# Nanobody design against a Methylobacterium DUF6894 domain-containing protein

This site asks a binder to cover greasy side chains while accommodating the charges around them. On the target, a DUF6894 domain-containing protein from Methylobacterium, nonpolar strand and helix residues lie among acidic and basic groups that are costly to bury without a partner. All structures and binding outcomes here are computed predictions, not measurements.

Target: MPRFFIDLHDGTELVRDKDGYDLPSLEAARSQAVKIMTRIAQGLSDRPGRQDYIAAVRDDAGVVRMRFRVSLDAGPVG

Starting nanobody (VHH): QVQLVESGGGLVQPGGSLRLSCAASGSISSYLSRGWYRQAPGKQRELVAHILPFNITYYADSVKGRFTISRDNAKNTVYLQMNSLKPEDTAVYYCNEGSLGSVGLGGPGPGDYNSWGQGTQVTVSS

Co-folded model of the target and the binder:
């Protein structure tokens, strides 16, 4: 079974996925990354300002195959 | 193997404060979700708070504004500061560590990991 690694960063801090996920395909890795990014987005609901987070899906050769970005820009209008 | 050990529980009057600690022994990763659940007698275990990478936090509505989760990565420890305690907060509090996708939303999937501490009793009573 292929292994994929889903690293996260916020522009200043990188959190490496050292253990990875055994997933049958890149499409399954995409679904896992979306699930993680959804969790991060839920945690931003009470935070004002601009928040920007990236997930990078790496294969076991170390090659980045996909990137995901979750952005929240919440503030008063006017 | 990671072992999670809770401490800091006890008996406190309404309006009081307690600070729970969850120390991890063994290998631990900042990639994982860490959190607190509680279970009162006769009730199902419920999420109280969890902390994600980048110190992104989530709280149950019943504790928002009163409880604060934090962590010290150097000590492999997660804290729950509980203020303005109410009798309804009486429960056994469990520390949890798990895959980012398995805690709070959606439940566990392939390759997910989930580990629990033994629990610490918090009693809020006059």
């Amino acid at each position: 079974m292929p292994r994929f690694f889903i690293d996260l960063h916020d522009g200043t801090e990188l959190v490496r996925d050292k253990d990875g996920y055994d997933l049958p395909s890149l499409e399954a890795a995409r679904s896992q990354a979306v699930k993680i990014m959804t969790r991060i987005a839920q945690g931003l609901s009470d935070r004002p300002g601009r928040q920007d987070y990236i997930a990078a899906v790496r294969d076991d050769a170390g090659v980045v195959r996909m990137r995901f970005r979750v952005s929240l820009d919440a503030g008063p209008v006017g | 193997q990671v072992q999670l050990v809770e401490s800091g529980g006890g008996l406190v009057q309404p309006g009081g404060s307690l600070r729970l600690s969850c120390a991890a022994s063994g290998s631990i990763s900042s990639y994982l979700s860490r959190g607190w659940y509680r279970q009162a007698p006769g009730k199902q275990r419920e999420l109280v708070a969890h902390i994600l990478p980048f110190n992104i936090t989530y709280y149950a509505d019943s504790v928002k504004g009163r409880f604060t989760i934090s962590r010290d990565n150097a000590k492999n420890t997660v804290y729950l500061q509980m203020n303005s305690l109410k009798p309804e907060d009486t429960a056994v509090y469990y520390c949890n560590e798990g895959s980012l996708g398995s805690v709070g939303l959606g439940g566990p999937g392939p390759g997910d990991y989930n580990s629990w501490g033994q629990g610490t009793q918090v009693t809020v009573s006059s």

Residues are numbered sequentially along each chain, not by an antibody scheme. At the start, binder Y31 (CDR1) and F54 (CDR2) cover target strand residues around L8 and V15. Binder I56 (CDR2) and L100 (CDR3) meet the target helix at I40 and I36, respectively, and binder D112 forms a salt bridge with target K35. Substitutions are always in the binder, and each round modifies the parent, the best design so far.

1. With Y58I and G98Q, the binder is predicted to grip the target better. Y58 in CDR2 has no stable contact, whereas I58 rests against target R39, plausibly using the nonpolar stem of the arginine. Position 98 in CDR3 makes no lasting contact before or after, though an indirect contribution is possible. Both substitutions carry forward.

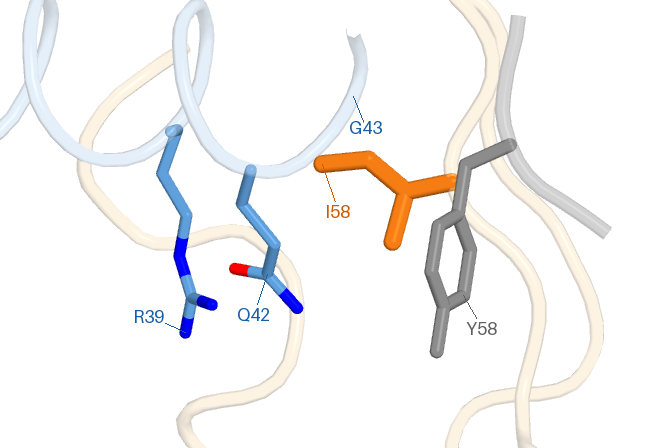
Y58I beside target R39, Q42 and G43, with the old side chain gray, the new one orange and target residues blue. Here and below, any dashes link polar atoms that lie close in one sampled model; the description keeps to bonds found in a majority of the models.

2. Bottom line on F54I and N55D: poorer predicted binding. In CDR2, F54 spreads across target L8, H9, D10, E13, V15 and Y53, but the smaller isoleucine loses D10 and E13. D55 keeps the backbone hydrogen bond to target R47 while bringing a negative charge near target E13. Reduced coverage and repulsion could each contribute, and the parent stays.

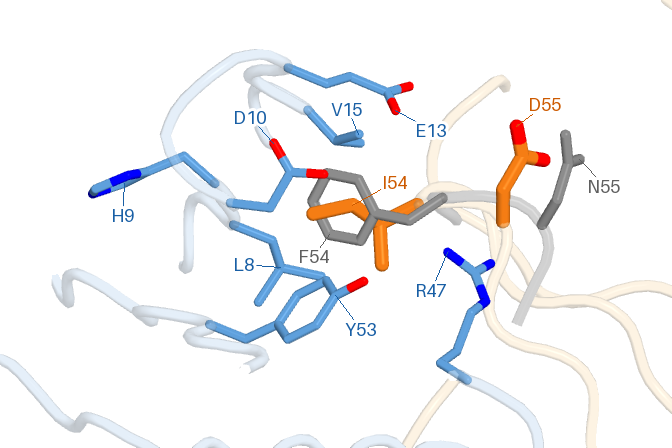
F54I and N55D with target L8, H9, D10, E13, V15, R47 and Y53.

3. I56L with N114V is expected to strengthen the complex. L56 touches the same target residues as the isoleucine (I40, G43 and Y53), and position 114 in CDR3 has no persistent contact in either form. Binder L100 now also reaches target R39 and I40. A subtle reseating against the helix may be responsible, but the contacts do not single out either substitution. This variant becomes the parent.

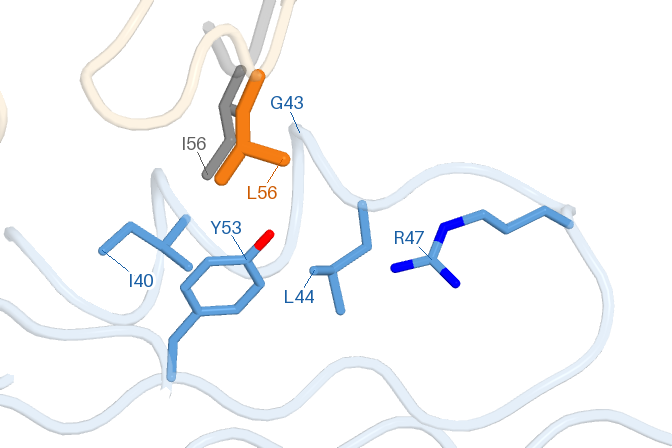
I56L with target I40, G43, L44, R47 and Y53.

4. With Y31R, F54Q, L100W and G101E, predicted engagement with the target fades sharply. The variant has no reliable docked structure, so only the old contacts can guide interpretation. Y31 lies against target I6, L8, V15, D17 and Y21, hydrogen bonding to Y21 and the I6 backbone. Replacing both this ring and F54 with polar groups probably sacrifices nonpolar burial, and tryptophan may crowd the helix. The parent is kept.

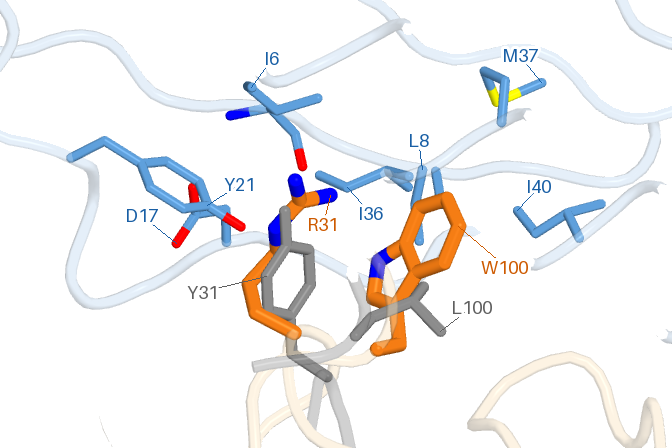
Y31R and L100W laid onto the parent's pose, near target I6, L8, D17, Y21, I36, M37 and I40.

5. Against the parent, P53Y, F54Y, I58L and L100I are predicted to make a much poorer binder. No dependable pose emerges. Three substitutions look conservative, yet they alter the ring on the target strands and two side chains on the helix. The other replaces a proline that only grazes target L8 but may hold CDR2 in shape. Their effects cannot be separated, and none is kept.

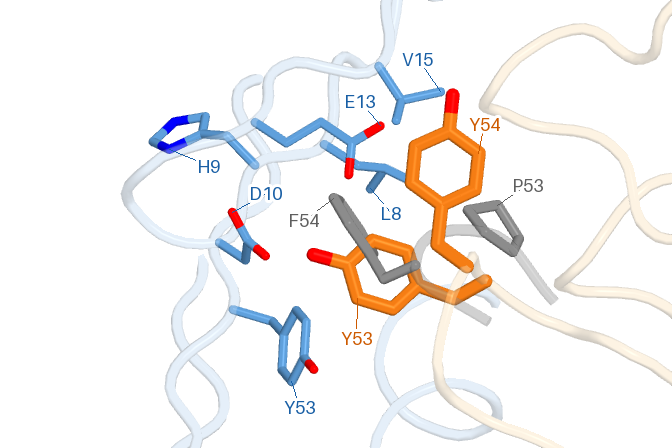
F54Y and P53Y laid onto the parent's pose, near target L8, H9, D10, E13, V15 and Y53.

6. With F54R, L100W, G101F and V103E, the modelled grip is far worse. The variant cannot be placed with confidence. Arginine might seem suited to target D10 and E13, but F54 also covers target L8 and V15, where a charge is probably unwelcome. Two large rings also enter CDR3, where L100 and G101 adjoin the helix. The parent stands.

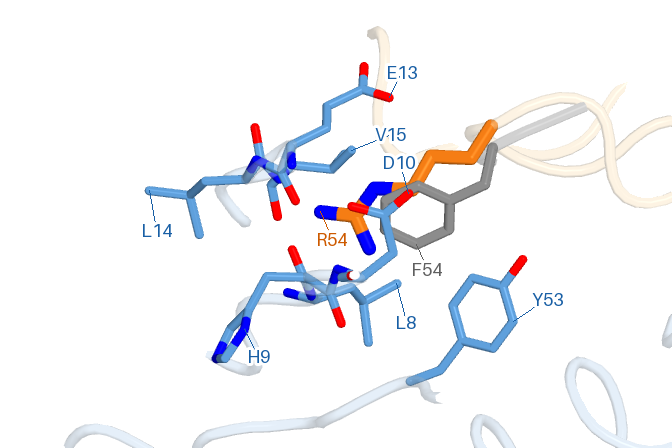
F54R laid onto the parent's pose, near target L8, E13, V15 and Y53.

7. Bottom line on Y31T, L56T, T57I and V103R: much poorer predicted binding. The binding pose is uncertain. Threonine is shorter and more polar than Y31 or L56, so it may leave target L8 and I40 poorly covered. Binder T57 and V103 have only glancing contacts, although arginine at 103 could be repelled by target R39. The set is discarded.

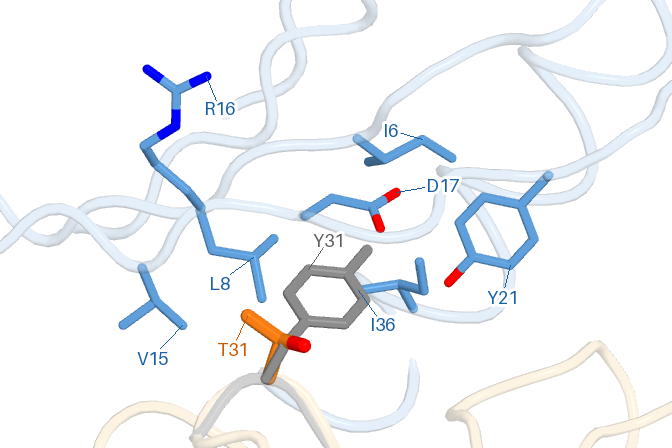
Y31T laid onto the parent's pose, near target I6, L8, V15, D17 and Y21.

8. Y31W, L56H, T57S and L100I are expected to weaken the complex greatly. W31 leaves target I6, L8, V15 and Y21 for the D17–D19 loop, where it hydrogen bonds to D19. H56 hydrogen bonds to target Y53 and the G43 backbone, but both it and I100 lose target I40. S57 stays peripheral. The new polar contacts apparently do not repay the lost nonpolar ones, and the parent remains.

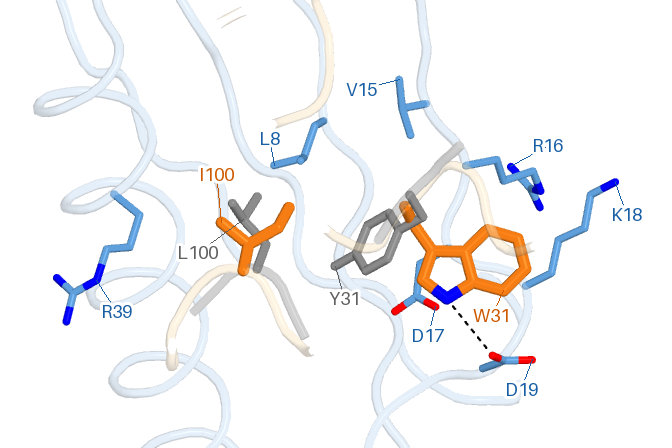
Y31W and L100I with target L8, V15, D17, K18, D19 and R39.

9. The Y31R and I58R variant's engagement with the target likely falls steeply. Its pose is not reliably predicted. One arginine replaces a ring on a largely nonpolar patch, and the other replaces an isoleucine beside target R39 and Q42, risking repulsion from R39. Either could be costly, and neither is retained.

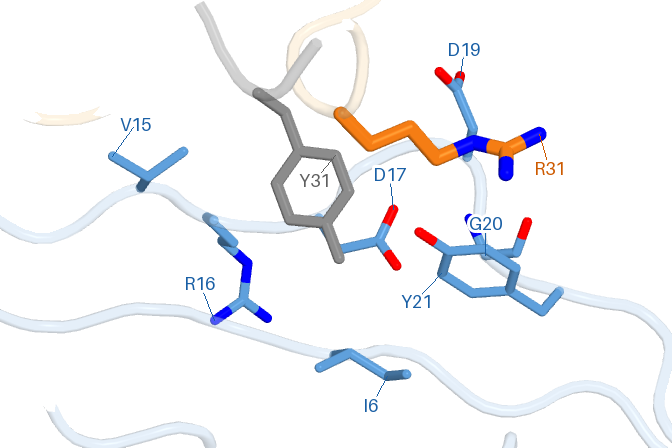
Y31R with target I6, V15, D17, D19 and Y21.

10. Against the parent, L100A with G101F is predicted to leave a far poorer binder. Alanine gives up the leucine's contacts with target I36, R39 and I40, while F101 takes them over and adds target L8. However, binder Y31 loses target I6 and binder L56 loses target Y53, even as CDR2 gains contacts with target R47. The ring may fill the vacancy at the price of displacing the other loops. The parent is unchanged.

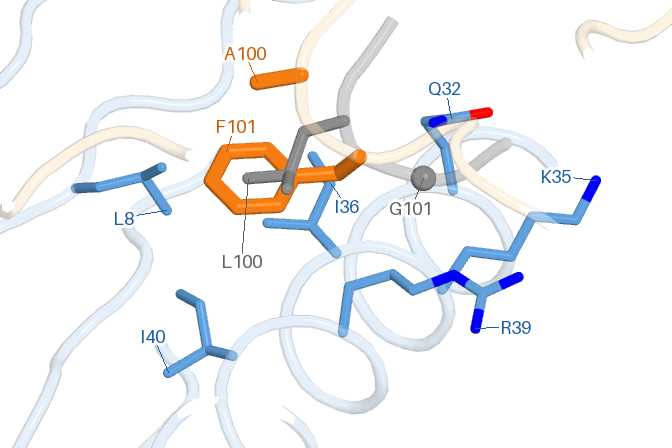
G101F and L100A with target L8, Q32, K35, I36, R39 and I40.

11. With F54Y and L100Q, the binder is predicted to grip much less well. There is no trustworthy pose to inspect. Both substitutions add polarity where the parent uses hydrocarbon: a hydroxyl at the strand patch and an amide beside target I36 and I40. Burying these groups without partners could explain the loss. Both are dropped.

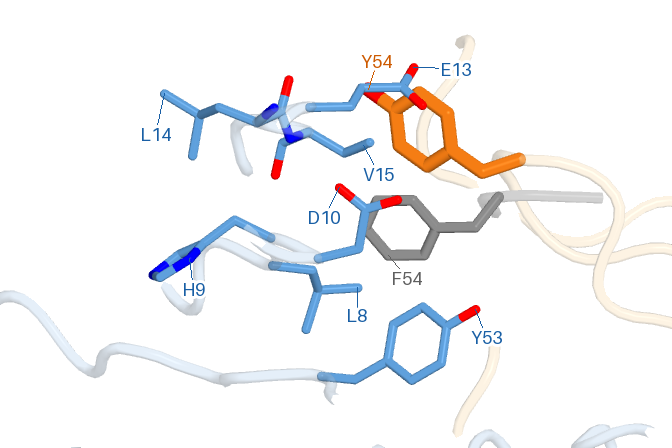
F54Y laid onto the parent's pose, near target L8, H9, D10, E13, V15 and Y53.

12. Bottom line on Y31I and F54D: a large drop in predicted binding. The docking is again unresolved. Aspartate removes the ring from target L8 and V15 and puts an acid near target D10 and E13. That could suffice, so this round says little about isoleucine at 31. The parent holds.

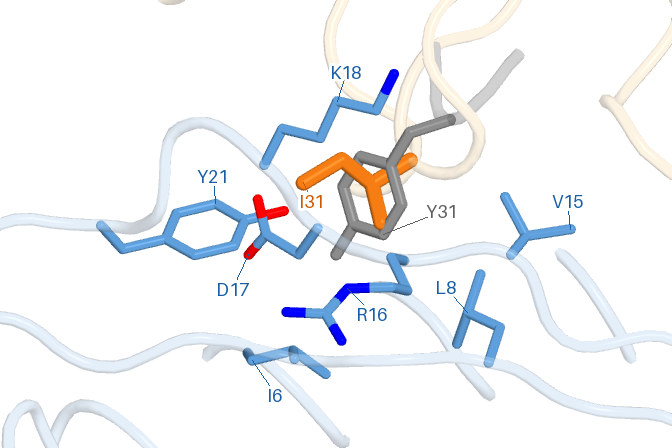
Y31I laid onto the parent's pose, near target I6, L8, V15, D17 and Y21.

13. S29R, Y31L, S33E and S99D are expected to strengthen the complex. L31 retains target I6, L8, D17 and Y21, giving up V15 and the tyrosine's hydrogen bonds. Neighboring binder S30 now hydrogen bonds to target D17 and the backbone of K18, and bonds through its own backbone to D19. E33 forms a salt bridge with target R39, where the serine had no regular contact. R29 only brushes target D19, D99 makes no lasting contact, and binder L100 loses target I40. The smaller leucine may let CDR1 settle against the loop, though credit belongs to the set. All four carry forward.

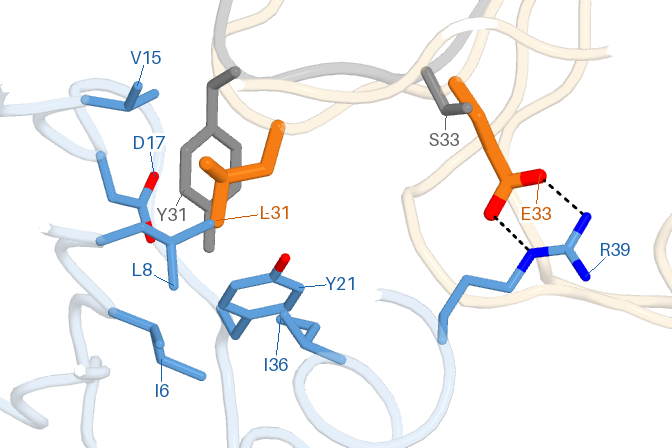
Y31L and S33E with target I6, L8, V15, D17, Y21, I36 and R39.

14. With L31Y and T57H, predicted engagement fades. Tyrosine regains its hydrogen bond to the target I6 backbone and reaches target I36, but binder S30 loses bonds to the D17–D19 loop. Position 57 only skims target G43 either way. This supports the idea that leucine makes room for the S30 bonds, although H57 may also matter. The parent stays.

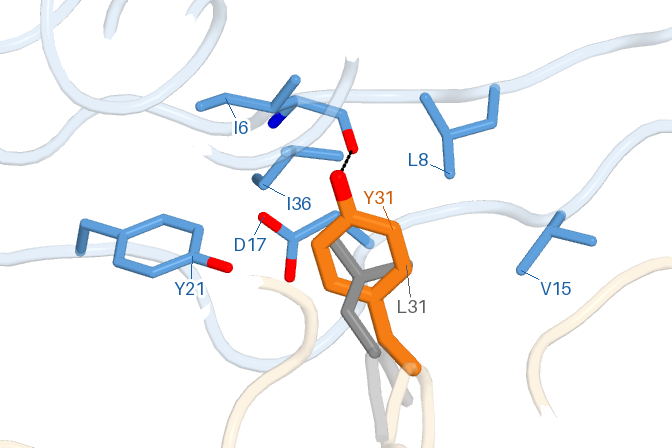
L31Y with target I6, L8, V15, D17, Y21 and I36.

15. Against the parent, S30D and L56D are predicted to give a much poorer binder. D30 gains a salt bridge with target K18 but sits near the like charges of target D17 and D19. D56 pairs with target R47 and hydrogen bonds to target Y53, yet loses I40 and L44. Repulsion and lost burial probably outweigh the new salt bridges. Neither substitution is kept.

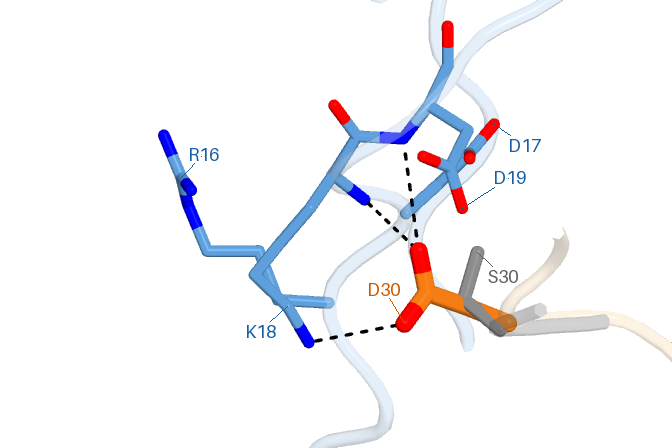
S30D with target R16, D17, K18 and D19.

16. With L56I and V103S, the predicted grip is about the same. I56 keeps target I40, G43, L44 and Y53 but not R47, which gains a hydrogen bond with the backbone of binder N55. S103 trades nonpolar contact with target R39 for a hydrogen bond. Both exchanges appear tolerated, unless their effects cancel. The parent is retained.

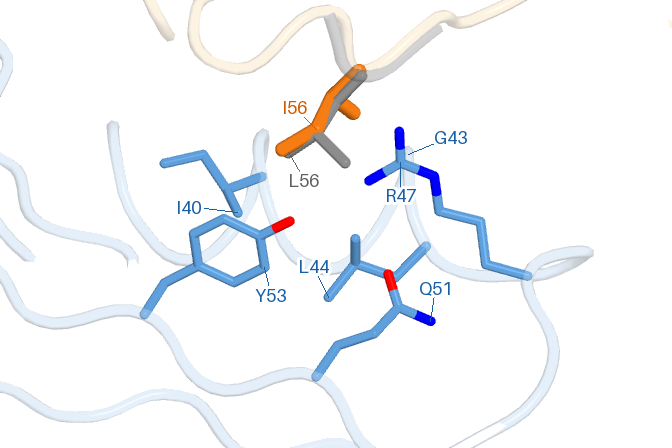
L56I with target I40, G43, L44, R47, Q51 and Y53.

The best design comes from round 13 and carries S29R, Y31L, S33E, I56L, Y58I, G98Q, S99D and N114V. It is predicted to bind far better than the start, with a confidently modelled interface.

Final nanobody: QVQLVESGGGLVQPGGSLRLSCAASGSIRSLLERGWYRQAPGKQRELVAHILPFNLTIYADSVKGRFTISRDNAKNTVYLQMNSLKPEDTAVYYCNEQDLGSVGLGGPGPGDYVSWGQGTQVTVSS

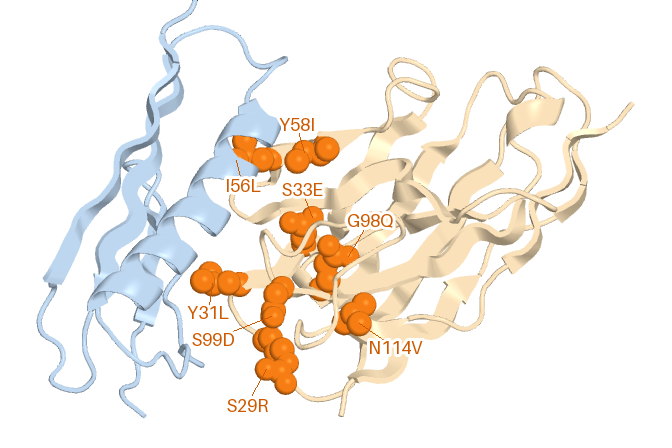
The whole final complex, with the target pale blue, the binder pale orange and side chains that differ from the start as orange spheres.

## What the target wants

The predictions favor well-fitted nonpolar side chains with polar partners around them, though every substitution was tested in combination. On the target strands, they favor binder F54 over L8, V15 and Y53, and binder L31 over I6, L8 and Y21, where tyrosine is also workable. Along the target helix, they favor leucine or isoleucine at binder 56 against I40 and L44, binder I58 against R39, and binder L100 against I36 and R39.

Among polar contacts, the preferred design uses a small, neutral S30 against the target D17–D19 loop. Binder E33, D112 and framework K64 form salt bridges with target R39, K35 and D46, respectively.

The predictions disfavor sets that replace F54 or L100, put polar side chains at 56, place arginine, threonine or tryptophan at 31, or add a bulky ring at 101. They also argue against acids at binder 30 or 55, beside the target's own acids, and against gaining a hydrogen bond or salt bridge by uncovering target I40.